Researcher: The target is a response regulator from Bacteroidia, possibly a single domain of it: MADENNTLLYVDDESINLMLFDKLFSKNYNVITAESGFKALDLMQKHPEIKLIFSDMKMPEMNGIEFIKKAQQQYSDKCYYIISGYEINDEIDEALTKGLISDYFKKPFNMVELNNAIQKNLEQ

The starting design is an 80-residue minibinder: SEARRKYLERELKANGKELKGFQKAKAKLKKQLKAAKAAGNDKAREAELKAQVFDARAGILRLWQKVQLIKIELEEIANQ

Predicted complex (target, then binder):
Amino acid sequence: MADENNTLLYVDDESINLMLFDKLFSKNYNVITAESGFKALDLMQKHPEIKLIFSDMKMPEMNGIEFIKKAQQQYSDKCYYIISGYEINDEIDEALTKGLISDYFKKPFNMVELNNAIQKNLEQ
Amino acid sequence: SEARRKYLERELKANGKELKGFQKAKAKLKKQLKAAKAAGNDKAREAELKAQVFDARAGILRLWQKVQLIKIELEEIANQ
């Protein structure tokens, strides 16, 4: 299978973070961004080629874990990650233990760390 | 333009230095927090240190965003 569509979805309610993620990762990946969990769910329906999903934790109306719970109900074959500018909390820790998310990462984006996670997943 | 590029390079250096300063300050606060948790005898100090680490993280993120915006504009100028 051709892998020219190693497609990432990044979900964050702050437009600066969406733009920065796109700029940093679009050189090596197809990047789709969403400004909310609701938009992300809509985009996932339209883009079945999305393989990995990175979500901010703190977002209005639907936080990252709530978004991922909904997404997992329909798209359990994809990999999900949390990226947070805040301390890990019990909700993130529980999600990791239950396998809802594969890992979590801190802001600001660490390019090496995220690239390693992406490449590890693509090897599978 | 040459003048804009030189301004951005100066700003990149200044903001990069400030970012390193915040990173060092956060590392020191986290070490103090670890020691306070291990001692376990001053919950008010633990809470204060946690708040200071949180504030340092927010500062780091804002400065990092600013540094990336500067780098992006410098790259755009270089491609003109």

Where do they meet?

Modeller: The binder's second helix lies across the target's helical residues Ile16, Asn17, Met19, Leu20, Lys23 and Leu24, and reaches Tyr86, Glu87, Lys107, Pro108 and Phe109. All structures and effects on binding here come from computation, not experiment. Each step mutates the best binder so far, the template, and is compared with it.

Researcher: What about leucine 61 to isoleucine, with leucine 69 to tryptophan?

Modeller: That is expected to hurt. Ile61 keeps target Lys107 but loses Pro108, while Trp69 trades target Ile16 for Met19, Leu20 and Lys23. Binder Trp64 and Gln65 also lose contacts, so the bulky ring may disturb its neighbours.

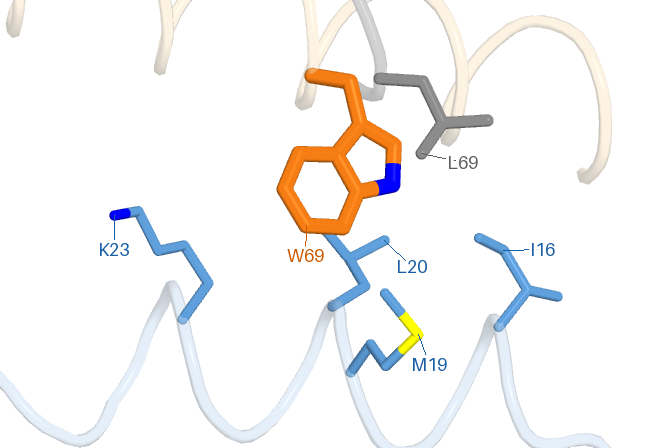
Leucine 69 to tryptophan near target Ile16, Met19, Leu20 and Lys23, with the old side chain gray, the new orange and the target's residues blue. In every panel, a dashed line is a polar contact in that particular model; the description keeps to bonds found in a majority of the models.

Researcher: Tryptophan 64 to leucine?

Modeller: It is expected to hurt badly, and the binder can no longer be placed reliably. Trp64 spans target Leu20, Leu24, Pro108 and Phe109, a hydrophobic patch probably too broad for leucine.

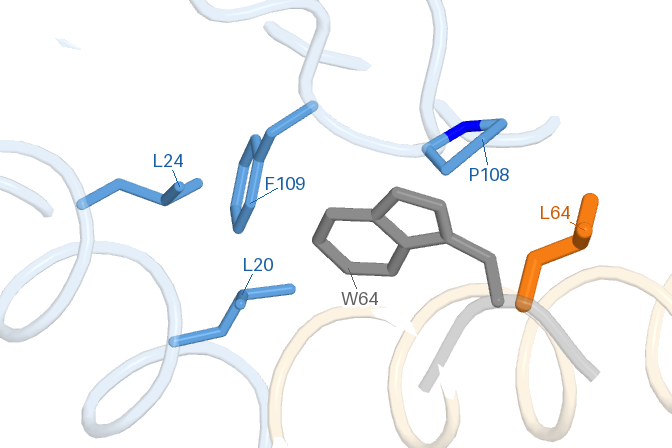
Tryptophan 64 to leucine beside target Leu20, Leu24, Pro108 and Phe109.

Researcher: Arginine 57 to alanine, plus isoleucine 72 to threonine?

Modeller: Together they are expected to hurt greatly. Arg57 forms a salt bridge with target Glu87, and Ile72 rests against target Met19 and Lys23. Both replacements are smaller, but the variant's position is too uncertain to show which loss matters.

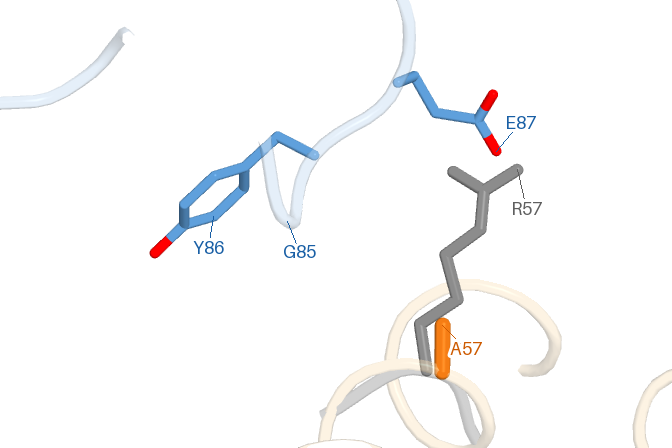
Arginine 57 to alanine, overlaid on the template's pose, near target Gly85, Tyr86 and Glu87.

Researcher: Isoleucine 60 to leucine, with tryptophan 64 to tyrosine?

Modeller: This too is expected to hurt severely, leaving no dependable binding geometry. Both original residues touch target Pro108. A smaller, more polar ring may cover that patch poorly, though Leu60 could also contribute.

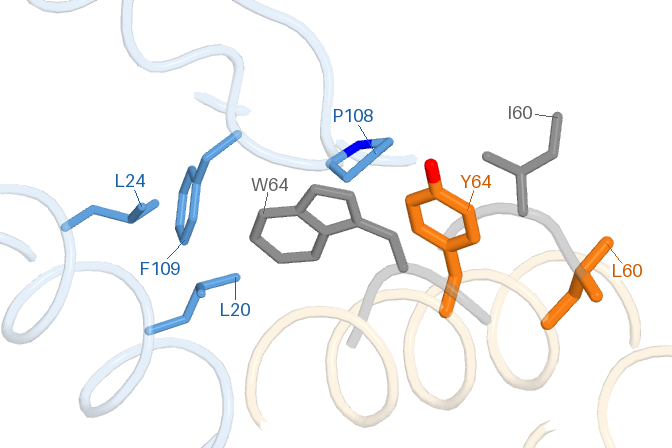
Tryptophan 64 to tyrosine and isoleucine 60 to leucine, with target Leu20, Leu24, Pro108 and Phe109.

Researcher: Arginine 57 to methionine, and glutamate 75 to leucine?

Modeller: Expect these to hurt a great deal. Methionine cannot form the salt bridge to target Glu87, and leucine removes a charge that only grazes target Lys27. The placement is unreliable, so the cause stays open.

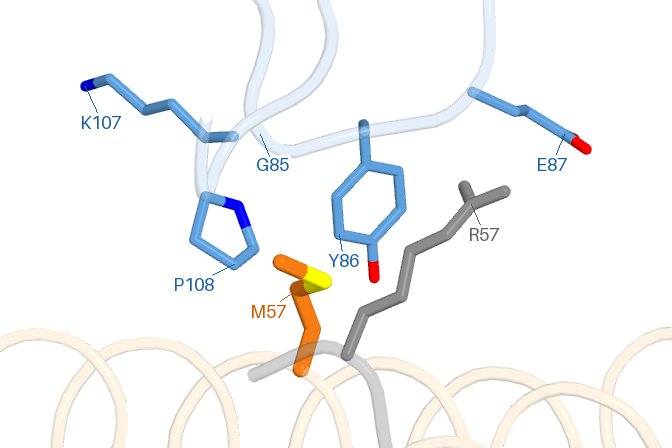
Arginine 57 to methionine near target Gly85, Tyr86, Glu87 and Lys107.

Researcher: Arginine 57 to glutamine?

Modeller: That mutation is expected to help, and it enters the template. Gln57 gives up target Glu87, hydrogen-bonds to the backbone of Gly85 and Lys107, and nestles against Gly85 and Tyr86. The salt bridge is dispensable, and a neutral amide seems better matched to this exposed backbone.

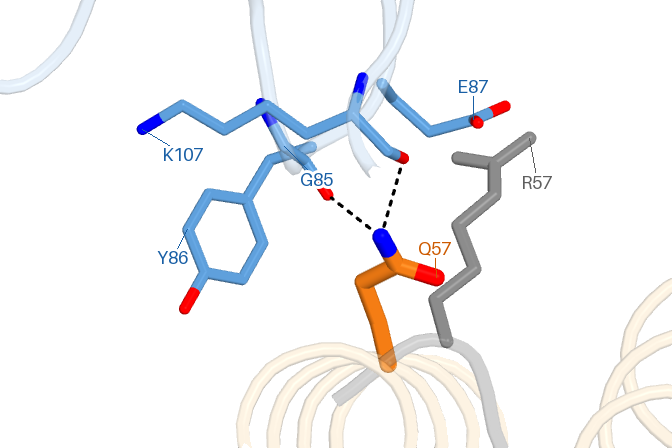
Arginine 57 to glutamine among target Gly85, Tyr86, Glu87 and Lys107.

Researcher: Glutamine 65 to asparagine?

Modeller: The shorter amide is expected to hurt. It still touches target Ile16 and Leu20 and hydrogen-bonds to Asn17, so its own contacts don't explain the result. Binder Trp64 does lose target Leu24, hinting at a shifted fit.

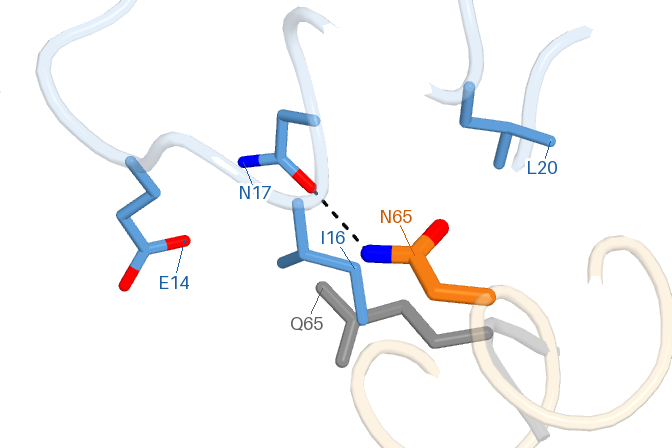
Glutamine 65 to asparagine beside target Ile16, Asn17 and Leu20.

Researcher: Tryptophan 64 to phenylalanine, with glutamine 65 to arginine?

Modeller: The pair is expected to hurt heavily. Arg65 retains glutamine's partners, but Phe64 reaches only target Pro108, letting go of Leu20, Leu24 and Phe109. The smaller ring is the likelier cause, although it isn't isolated.

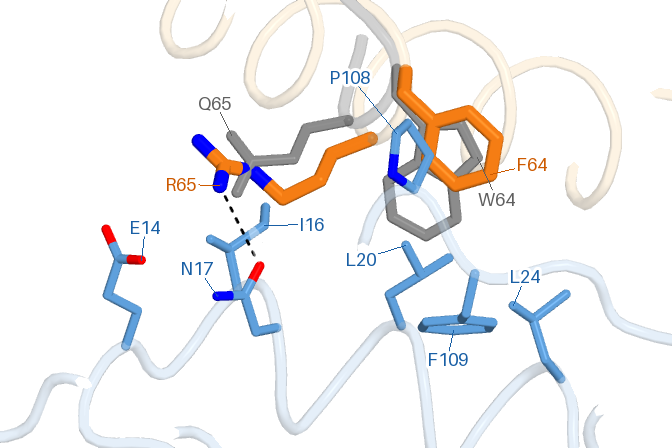
Glutamine 65 to arginine and tryptophan 64 to phenylalanine, with target Asn17, Leu20, Leu24, Pro108 and Phe109.

Researcher: Glutamine 57 to leucine?

Modeller: Leucine is expected to hurt. It still lies against target Gly85 and Tyr86 but cannot hydrogen-bond to the backbone, suggesting that those bonds contribute to glutamine's advantage.

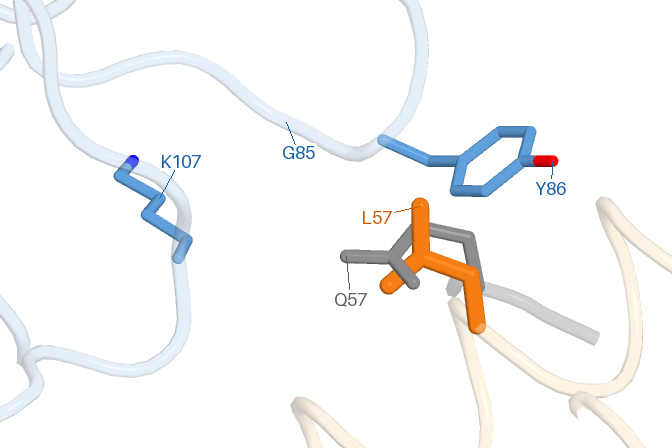
Glutamine 57 to leucine near target Gly85, Tyr86 and Lys107.

Researcher: Lysine 66 and leucine 69, both to isoleucine?

Modeller: These are expected to help, and both join the template. The contacts don't show why: position 66 has no lasting target partner before or after, and Ile69 only brushes target Ile16, Met19 and Leu20, where leucine sat against Ile16.

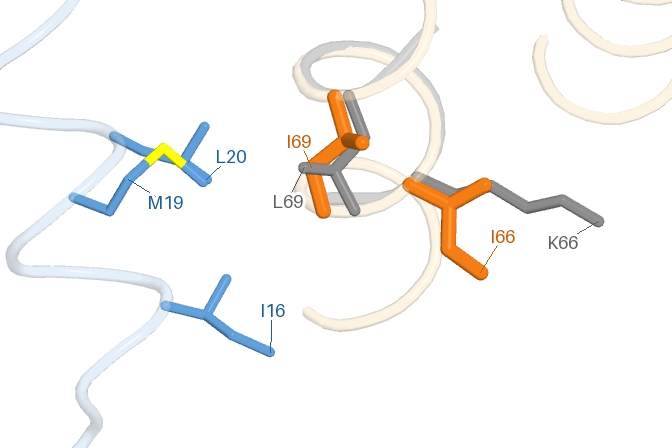
Leucine 69 and lysine 66 to isoleucine, with target Ile16, Met19 and Leu20.

Researcher: Phenylalanine 54 to proline, plus isoleucine 72 to arginine?

Modeller: They are expected to hurt sharply, and the binder's position becomes uncertain. Proline removes the ring that meets target Tyr86 and may distort the helix. Arginine puts a positive charge where isoleucine touches target Lys23. Either could be responsible.

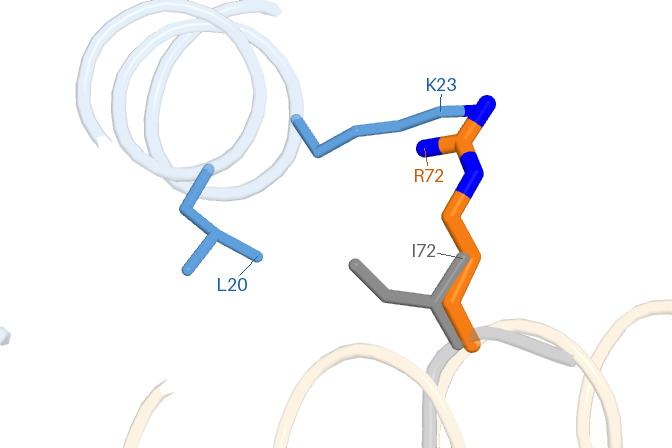
Isoleucine 72 to arginine, overlaid on the template's pose, near target Leu20 and Lys23.

Researcher: Glutamine 57 to tryptophan, with glutamine 65 to glutamate?

Modeller: This step is expected to hurt substantially. Trp57 keeps the backbone bond to target Lys107 but not to Gly85, and Glu65 loses target Ile16 and Asn17. Binder Val53 gains target Tyr86, yet binder Trp64 and Gln68 leave Leu20, perhaps loosening the hydrophobic centre.

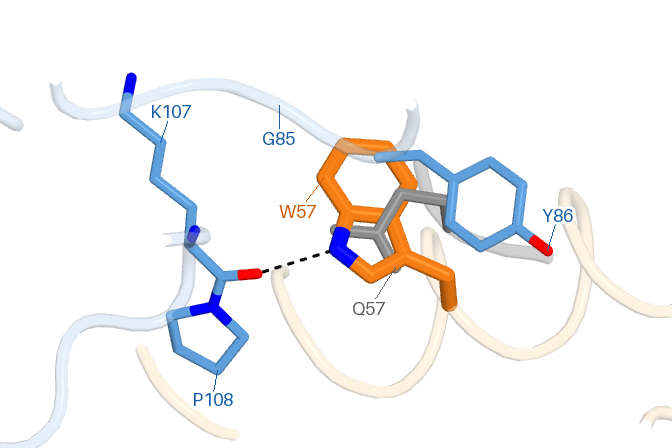
Glutamine 57 to tryptophan beside target Gly85, Tyr86, Lys107 and Pro108.

Researcher: Glutamine 57 to glutamate, and glutamate 76 to glutamine?

Modeller: The exchange is expected to hurt a lot. Glu57 forms a salt bridge with target Lys106, but loses the backbone bonds and sits near the similarly charged Glu87. Gln76 gives up the salt bridge to target Lys23. Both changes plausibly carry a cost.

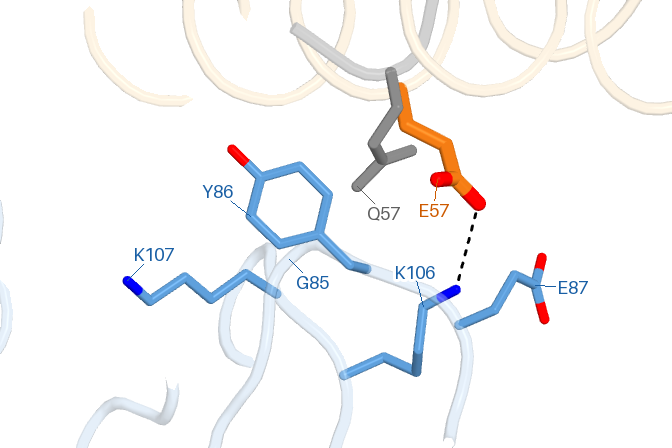
Glutamine 57 to glutamate among target Gly85, Glu87, Lys106 and Lys107.

Researcher: Isoleucine 72 to leucine, with glutamate 75 to tryptophan?

Modeller: These are expected to hurt. Leu72 keeps contact with target Lys23, while Trp75 replaces this template's salt bridge to target Lys27 with simple packing, possibly a poor trade.

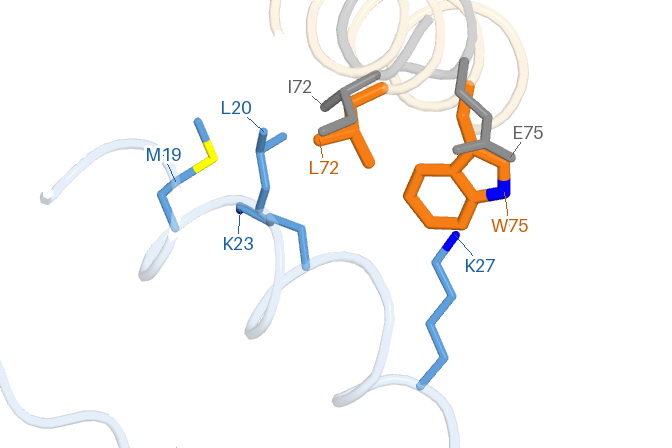
Isoleucine 72 to leucine and glutamate 75 to tryptophan, near target Lys23 and Lys27.

Researcher: Leucine 61 to tyrosine?

Modeller: Tyrosine is expected to hurt. It gains a hydrogen bond to target Asn17 but leaves Gly85 and Tyr86. Binder Gln57 also loses target Gly85, and binder Ile60 loses Pro108, suggesting that the ring pushes its neighbours out of place.

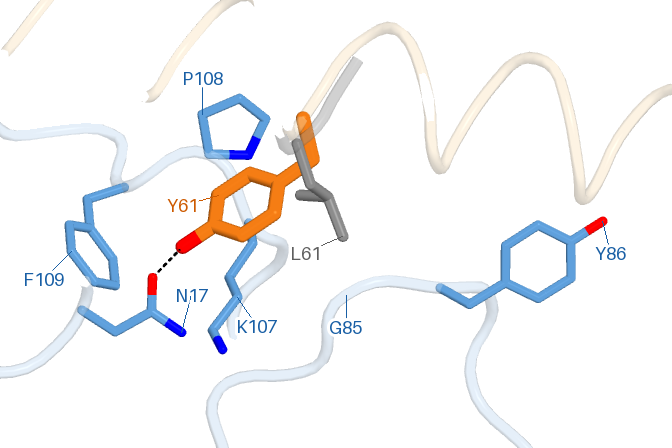
Leucine 61 to tyrosine with target Asn17, Gly85, Tyr86, Lys107 and Pro108.

Researcher: Glutamine 65 to proline, with glutamine 68 to methionine?

Modeller: The combination is expected to help, and it becomes the template. Pro65 keeps target Ile16 and Leu20 without the Asn17 hydrogen bond, and Met68 stays on Leu20. Binder Ile69 now settles against target Leu20 and Lys23, and binder Ile72 reaches Leu24. Proline usually strains a helix, but better hydrophobic packing may outweigh that, along with the loss of binder Leu61's contact with target Pro108 and binder Glu75's salt bridge. Neither mutation can be credited alone.

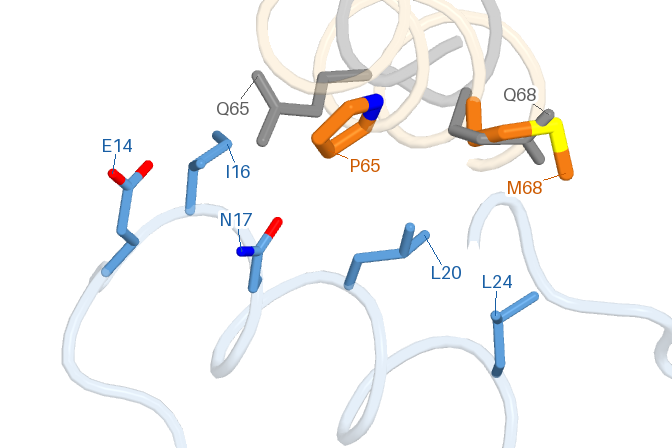
Glutamine 65 to proline and glutamine 68 to methionine, near target Ile16, Asn17, Leu20 and Leu24.

Researcher: Which design comes out best?

Modeller: That one, carrying Gln57, Pro65, Ile66, Met68 and Ile69. It is predicted to bind far better than the start, with a confidently modelled interface: SEARRKYLERELKANGKELKGFQKAKAKLKKQLKAAKAAGNDKAREAELKAQVFDAQAGILRLWPIVMIIKIELEEIANQ

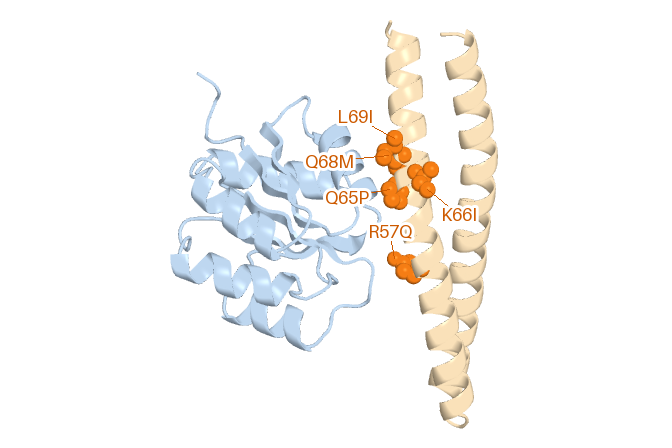
The whole final complex, with the target pale blue, the binder pale orange and side chains differing from the start as orange spheres.

Researcher: So what does this target want from a binder?

Modeller: The predictions favor a helix with tryptophan at 64, bridging target Leu20, Pro108 and Phe109. They favor glutamine at 57, bonding to the backbone of target Gly85, and leucine at 61, against target Gly85, Tyr86 and Lys107. Binder Phe54 and Ile60 cover target Tyr86 and Pro108, though neither is varied alone.

Further along, they favor modestly sized nonpolar side chains at 65, 68, 69 and 72, covering the target helix from Ile16 to Leu24. An acidic binder residue, Glu73 in the final design, pairs with target Lys23.

They argue against shrinking position 64, putting tyrosine at 61 or asparagine at 65, and replacing Gln57 with leucine or arginine. Tryptophan at 57, 69 or 75, glutamate at 57 and arginine at 72 also look unfavorable, but only on evidence from paired mutations.